Mutations in a minibinder against a Marinovum Rap1a immunity protein domain-containing protein

The target is a Rap1a immunity protein domain-containing protein from Marinovum sp.

Target sequence: MKKILTSISLSIFAAQACAMTIDQFEKILTQEEQEFYLVGLADGIVMGNAVNAAFGNPVDMCIPANMTIGGAVVMNSESEKFQAIATTVKFSKEAMRLETNKSNQVAVSVYFGLRRLFPCR

Starting binder sequence: MRRKFRTLRFLVQVFFFKFQGYFQFYQIIKRRKKNDKEKKRLMKKLFIYMRGFFESFLVILREFLS

A model of the two together, with the target as the first chain:
Amino acid sequence: MKKILTSISLSIFAAQACAMTIDQFEKILTQEEQEFYLVGLADGIVMGNAVNAAFGNPVDMCIPANMTIGGAVVMNSESEKFQAIATTVKFSKEAMRLETNKSNQVAVSVYFGLRRLFPCR
Amino acid sequence: MRRKFRTLRFLVQVFFFKFQGYFQFYQIIKRRKKNDKEKKRLMKKLFIYMRGFFESFLVILREFLS
């Protein structure tokens, strides 16, 4: 059991070391590509939050009910989808800007930034 | 509690189903759009979205296991 958990943790850490840094995000991706990347990031983060809520675990962040961050892919209306994308990109960029070290990863920076912007306190 | 184990299993299952869905969408694009710049652009956008999704999932897993 302990060896399996250690191996899984090491694999996750190694894979995460290859994740896109803020510097790469800014230099490599076009503006449109940056938006697609952030929508994917937010979908994953919000999915994790939703799963925690569903199982009665503490959630990582408390996004106001009147605000849509993530989930644009499953929306039926193109108008709702566009607005959800815009909101997602806006707050993911705000979250990322809390990080000053551009060698840090976008995924980590957005995750902790969103926790700071939308605390559950 | 064992609630964390059930949560982890479900999280991995939902992530896996999401990737299967995007892989099926990738196959549809590849088959339907035989041409050219639009196909290539759409595939790149899909790949970039999936990379963002995967990289955030790794953060979620790391925090869940810590």
């Amino acid at each position: 059991m302990k060896k399996i958990l250690t191996s899984i943790s090491l694999s996750i850490f190694a894979a995460q070391a290859c994740a896109m840094t803020i510097d790469q995000f800014e230099k490599i991706l076009t503006q449109e590509e940056q938006e697609f990347y952030l929508v994917g990031l937010a979908d994953g983060i919000v999915m994790g939050n939703a799963v925690n809520a569903a199982f009665g675990n503490p959630v990582d962040m408390c996004i106001p009910a009147n605000m849509t961050i993530g989930g644009a892919v499953v929306m039926n209306s193109e108008s709702e989808k566009f607005q959800a994308i815009a909101t997602t990109v806006k707050f993911s960029k705000e979250a990322m800007r809390l990080e000053t070290n551009k060698s840090n990863q976008v995924a980590v920076s957005v995750y902790f930034g969103l926790r700071r912007l939308f605390p559950c306190r | 509690m064992r609630r964390k184990f059930r949560t982890l299993r479900f999280l991995v299952q939902v992530f896996f189903f999401k990737f299967q869905g995007y892989f099926q969408f990738y196959q549809i694009i590849k088959r339907r759009k035989k041409n050219d710049k639009e196909k290539k652009r759409l595939m790149k956008k899909l790949f970039i979205y999936m990379r963002g999704f995967f990289e955030s999932f790794l953060v979620i897993l790391r925090e869940f296991l810590s």

However plausible they appear, the structures and binding effects described here are computed, not measured.

1. T7->I scores level with the starting design, which remains the reference, the best design so far. In the binder's first helix, threonine lies against target F55 and hydrogen-bonds to target N57. Isoleucine keeps only the F55 contact, while binder R3 gains a hydrogen bond to that residue's backbone. The threonine hydroxyl appears dispensable.

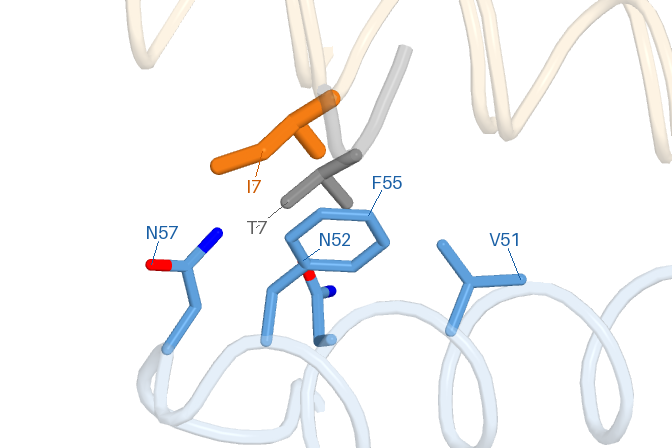
T7->I beside target V51, N52, F55 and N57, with the old side chain in gray, the new one in orange and target residues in blue. Only one of the repeated predictions is pictured each time, with dashes for its possible hydrogen bonds; the discussion ignores those that don't recur across predictions.

2. R3->W leaves predicted binding essentially unchanged and is not kept. Both side chains rest against target loop residue N57 from the start of the first helix, so the indole finds no additional partner.

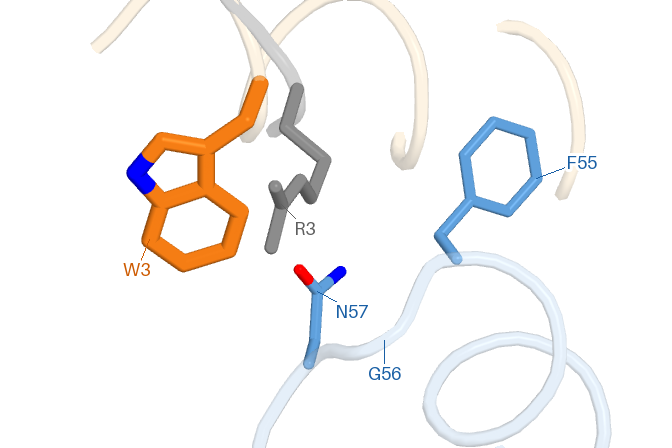
R3->W near target F55, G56 and N57.

3. E55->M is predicted to improve binding. In the second helix, glutamate touches target A19 and hydrogen-bonds to target Y37 and the M20 backbone. Methionine gives up those bonds and sits against target C18, A19 and A107. A flexible, nonpolar side chain probably suits these neighbors better than a carboxylate, which is costly to remove from water. This design becomes the reference.

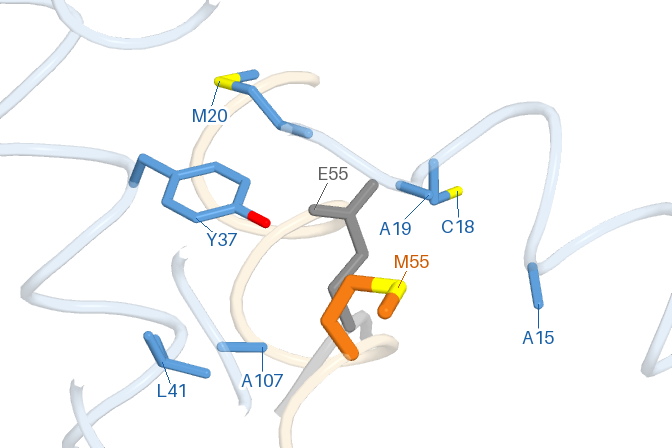
E55->M among target C18, A19, M20, Y37 and A107.

4. I48->L with Y49->M scores about the same as the reference, and neither is retained. On the second helix, leucine keeps target E33 and Y37 and trades F36 for L29. Methionine touches only target F36, losing the tyrosine's contacts with target V39, G40, D43 and V73, including a hydrogen bond to D43. Binder K18 and Y22 form new polar interactions with that aspartate, which may compensate.

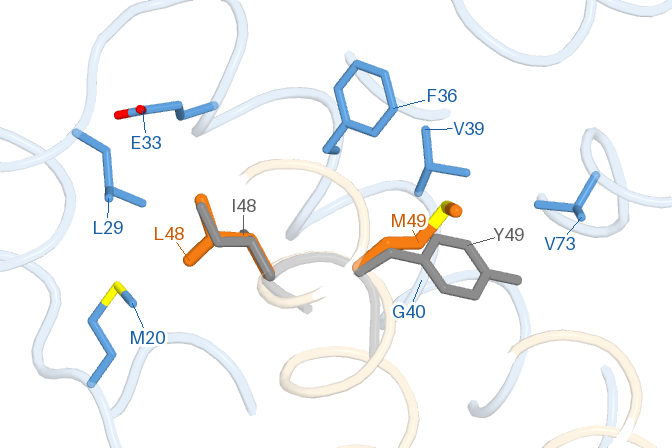
I48->L and Y49->M with target L29, E33, F36, V39, G40 and V73.

5. I60->S is predicted to destabilize the complex severely. The second-helix isoleucine meets target I45, whereas serine only grazes target G44 and G48. Binder S56 picks up a contact with target I45, but this probably cannot offset replacing a hydrophobic side chain with a small polar one. I60 stays.

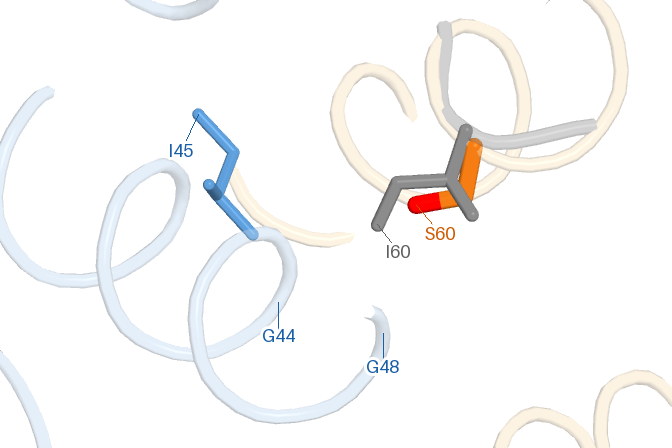
I60->S facing target G44, I45 and G48.

6. S56->T scores far below the reference and is discarded. Serine sits against target L41 and G44, where the absence of a glycine side chain lets the second helix approach closely. The mutant cannot be placed reliably on the target, so crowding by threonine's extra methyl group is only a likely explanation.

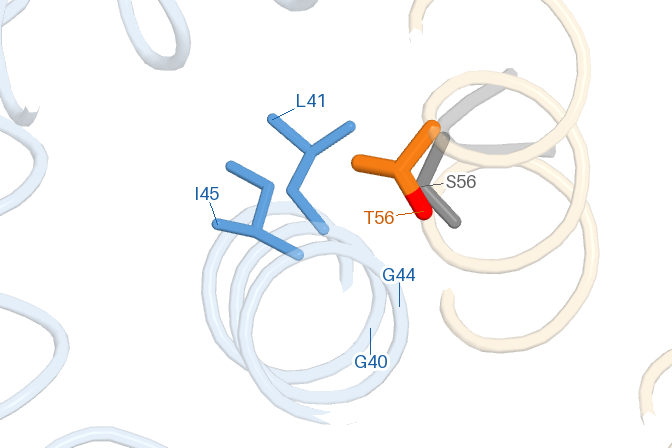
S56->T next to target G40, L41, G44 and I45.

7. Together, L11->I and V59->D are predicted to impair binding greatly, and both are dropped. In the reference, first-helix L11 touches target V51, and second-helix V59 meets target A107, V108 and Y111. No dependable bound arrangement emerges for the mutant. A charge in that hydrophobic patch is a plausible cause, although the two effects cannot be separated.

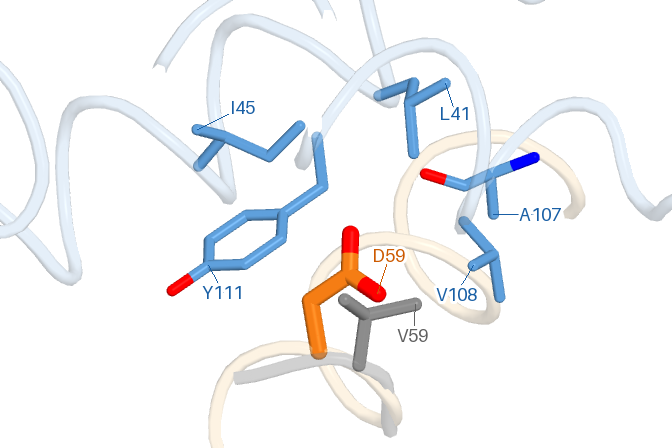
V59->D overlaid on the reference pose, with target A107, V108 and Y111.

8. R62->E with E63->I has little effect on predicted binding and is not carried forward. Near the end of the second helix, arginine merely brushes target F112, and its replacement has no lasting contact. Isoleucine at 63 lies against target Y111 and F112 just as glutamate does, suggesting that this contact needs no charge.

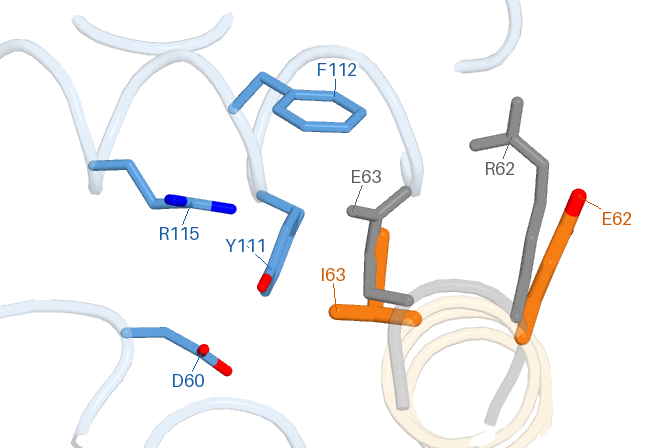
R62->E and E63->I near target Y111, F112 and R115.

9. F54->P combined with V59->Y scores far below the reference, which stands. Binder F54 normally covers target A14, A15 and C18, and binder V59 occupies the patch around target V108. The mutant's placement is unresolved. Proline could disrupt the second helix, tyrosine could be too large for the valine site, or both.

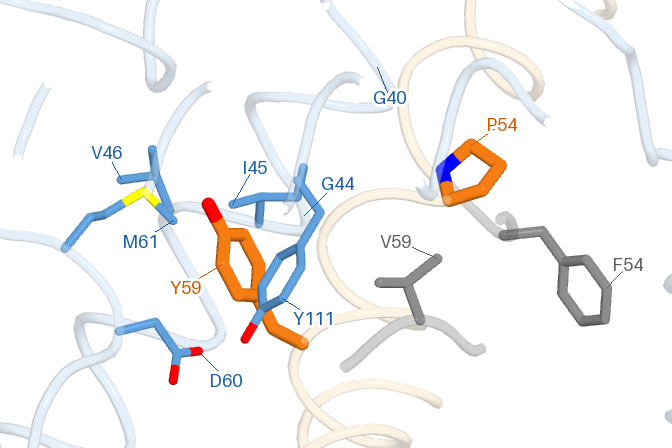
F54->P and V59->Y superimposed on the reference pose, with target G44, I45 and Y111.

10. Y49->H and G52->I are jointly predicted to destabilize the complex sharply and are set aside. In the reference, binder Y49 hydrogen-bonds to target D43, and binder G52 makes light contact with target Y37, G40 and L41. No reliable complex is obtained. Since design 4 tolerates a replacement at 49, a lack of room for isoleucine at 52 is the more suggestive explanation, though it is not tested alone.

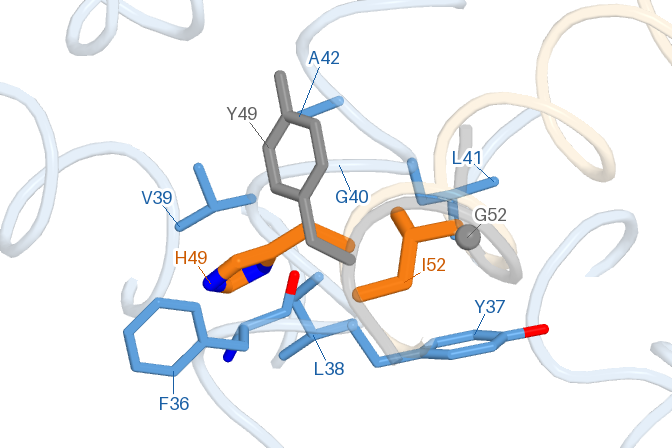
Y49->H and G52->I overlaid on the reference pose, with target F36, Y37, G40 and L41.

11. K45->R with F64->Q scores on a par with the reference and is not adopted. Both lie in the second helix. Arginine preserves the lysine's salt bridge to target E32 and its contact with target F36. Glutamine turns a marginal contact with target N52 and N57 into a hydrogen bond to N52, with no evident net benefit.

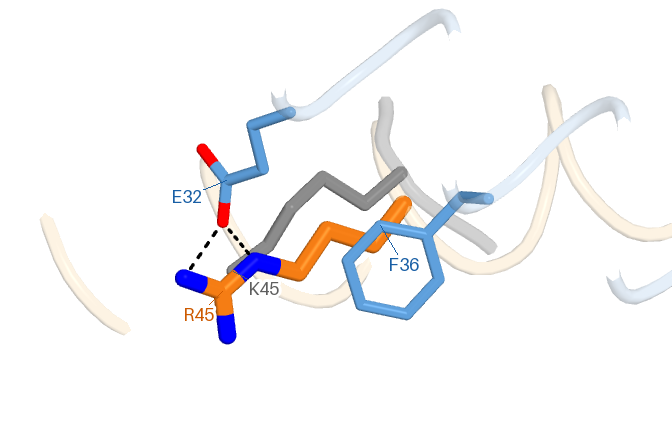
K45->R beside target E32 and F36.

12. T7->F and I48->F together are predicted to stabilize the complex. Binder F7 loses the hydrogen bond to target N57 but spreads across target V51, N52, F55 and N57. Binder F48 keeps target E33, F36 and Y37 and adds L29. Meanwhile, contact with target I45 passes from binder I60 to S56. Broader packing by rings beside the target's aromatic residues probably helps, but neither mutation can be credited individually. Both join M55 in the new reference.

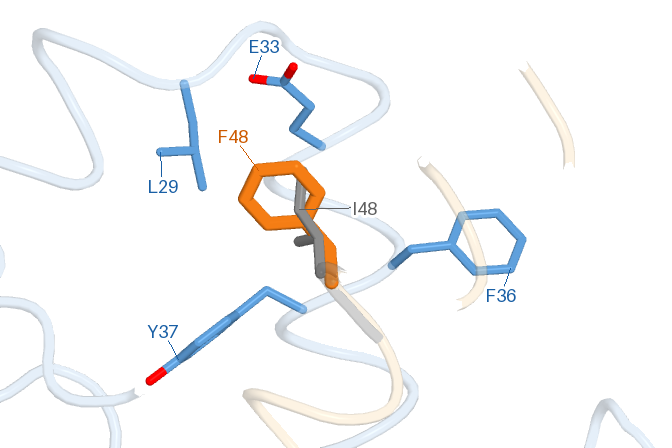
I48->F among target L29, E33, F36 and Y37.

13. L11->I with F54->K is predicted to impair binding severely and is rejected. Position 11 loses target V51, position 54 loses target A14, A15 and C18, and neither finds a stable partner. The binder shifts, pulling its F7 away from target V51, F55 and N57, while its E63 gains a salt bridge to target R115. Lysine probably suits the nonpolar patch poorly, but L11->I, shared with design 7, may also contribute.

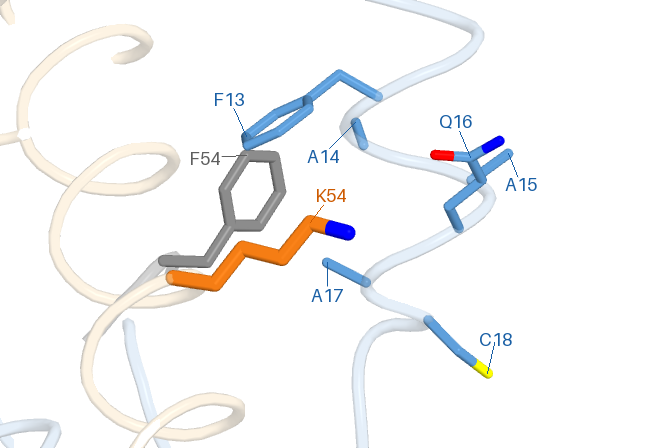
F54->K alongside target A14, A15 and C18.

14. R51->V is neutral for predicted binding, so arginine stays. From the second helix, it hydrogen-bonds to the backbone of target A17 and touches target C18 and Y37. Valine retains only the Y37 contact, which suggests that the other two add little.

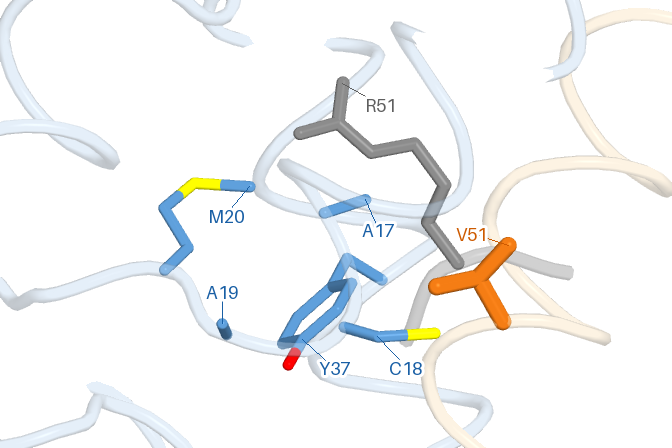
R51->V near target A17, C18 and Y37.

15. V14->A paired with Y49->F scores far below the reference and is not kept. Alanine shortens the first-helix side chain that meets target M47, and phenylalanine removes the hydroxyl suited to bonding with target D43. The mutant has no trustworthy bound position, so contacts cannot settle the cause. Design 4 loses the same hydrogen bond without penalty, pointing to V14->A or to the combination.

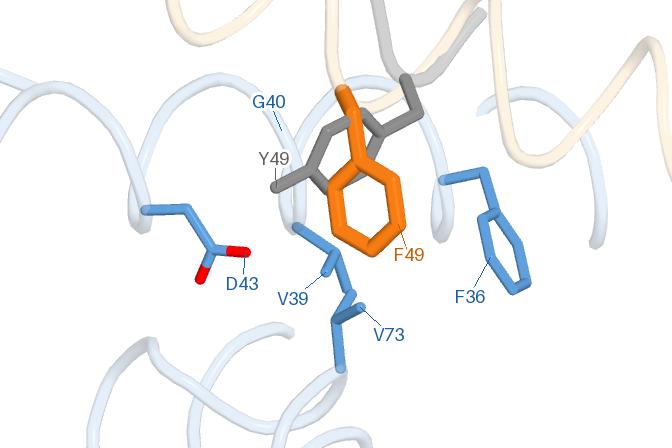
Y49->F superimposed on the reference pose, with target V39, G40, D43 and V73.

16. R51->M scores about even with the reference and is not retained. Methionine rests against target A17 and Y37, without the arginine's backbone hydrogen bond or its contact with target C18. As with valine, a nonpolar side chain reaching the tyrosine seems sufficient.

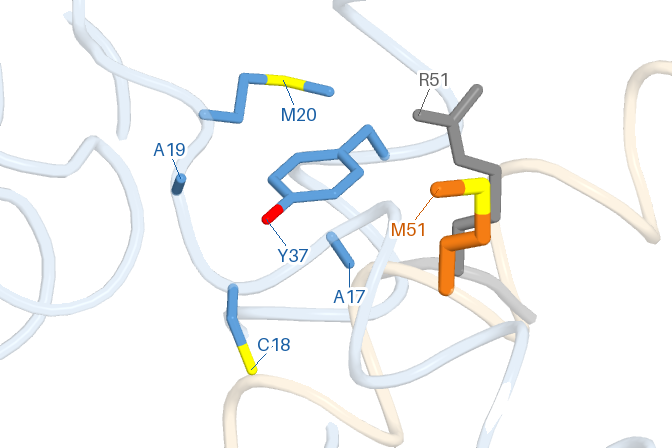
R51->M near target A17, C18 and Y37.

Design 12 is the best overall. It carries T7->F, I48->F and E55->M, scores above the starting design and has a confidently predicted interface.

Final binder sequence: MRRKFRFLRFLVQVFFFKFQGYFQFYQIIKRRKKNDKEKKRLMKKLFFYMRGFFMSFLVILREFLS

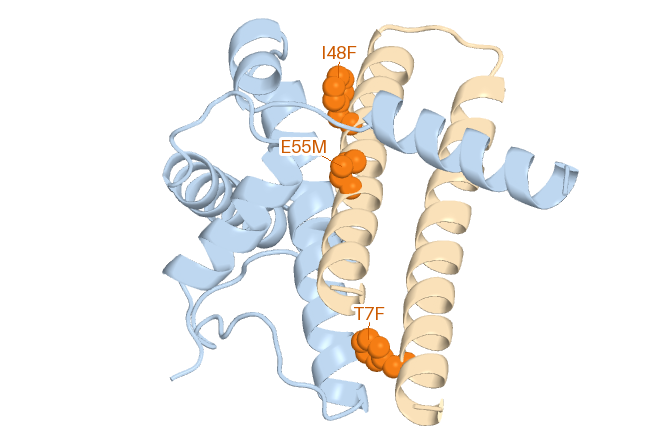
The final complex, with the target in pale blue, the binder in pale orange and the side chains from T7->F, I48->F and E55->M as orange spheres.

The predictions favor a largely hydrophobic interface carried by the binder's second helix. The clearest gain is methionine at 55, against target C18, A19 and A107. Phenylalanines at 7 and 48 are favored as a pair, beside target F55 and target F36 and Y37, respectively. Position 56 needs to stay small, and position 60 favors isoleucine over serine, despite its lack of close packing in the final model.

Paired mutations suggest, less firmly, keeping binder G52 for close approach and binder L11, V14, F54 and V59 for nonpolar packing. Binder positions 3, 51 and 62 to 64 tolerate the replacements tried, and either lysine or arginine at 45 pairs with target E32. The predictions argue against added bulk facing target G40 and G44, and probably against charges on the hydrophobic patches or proline within the second helix.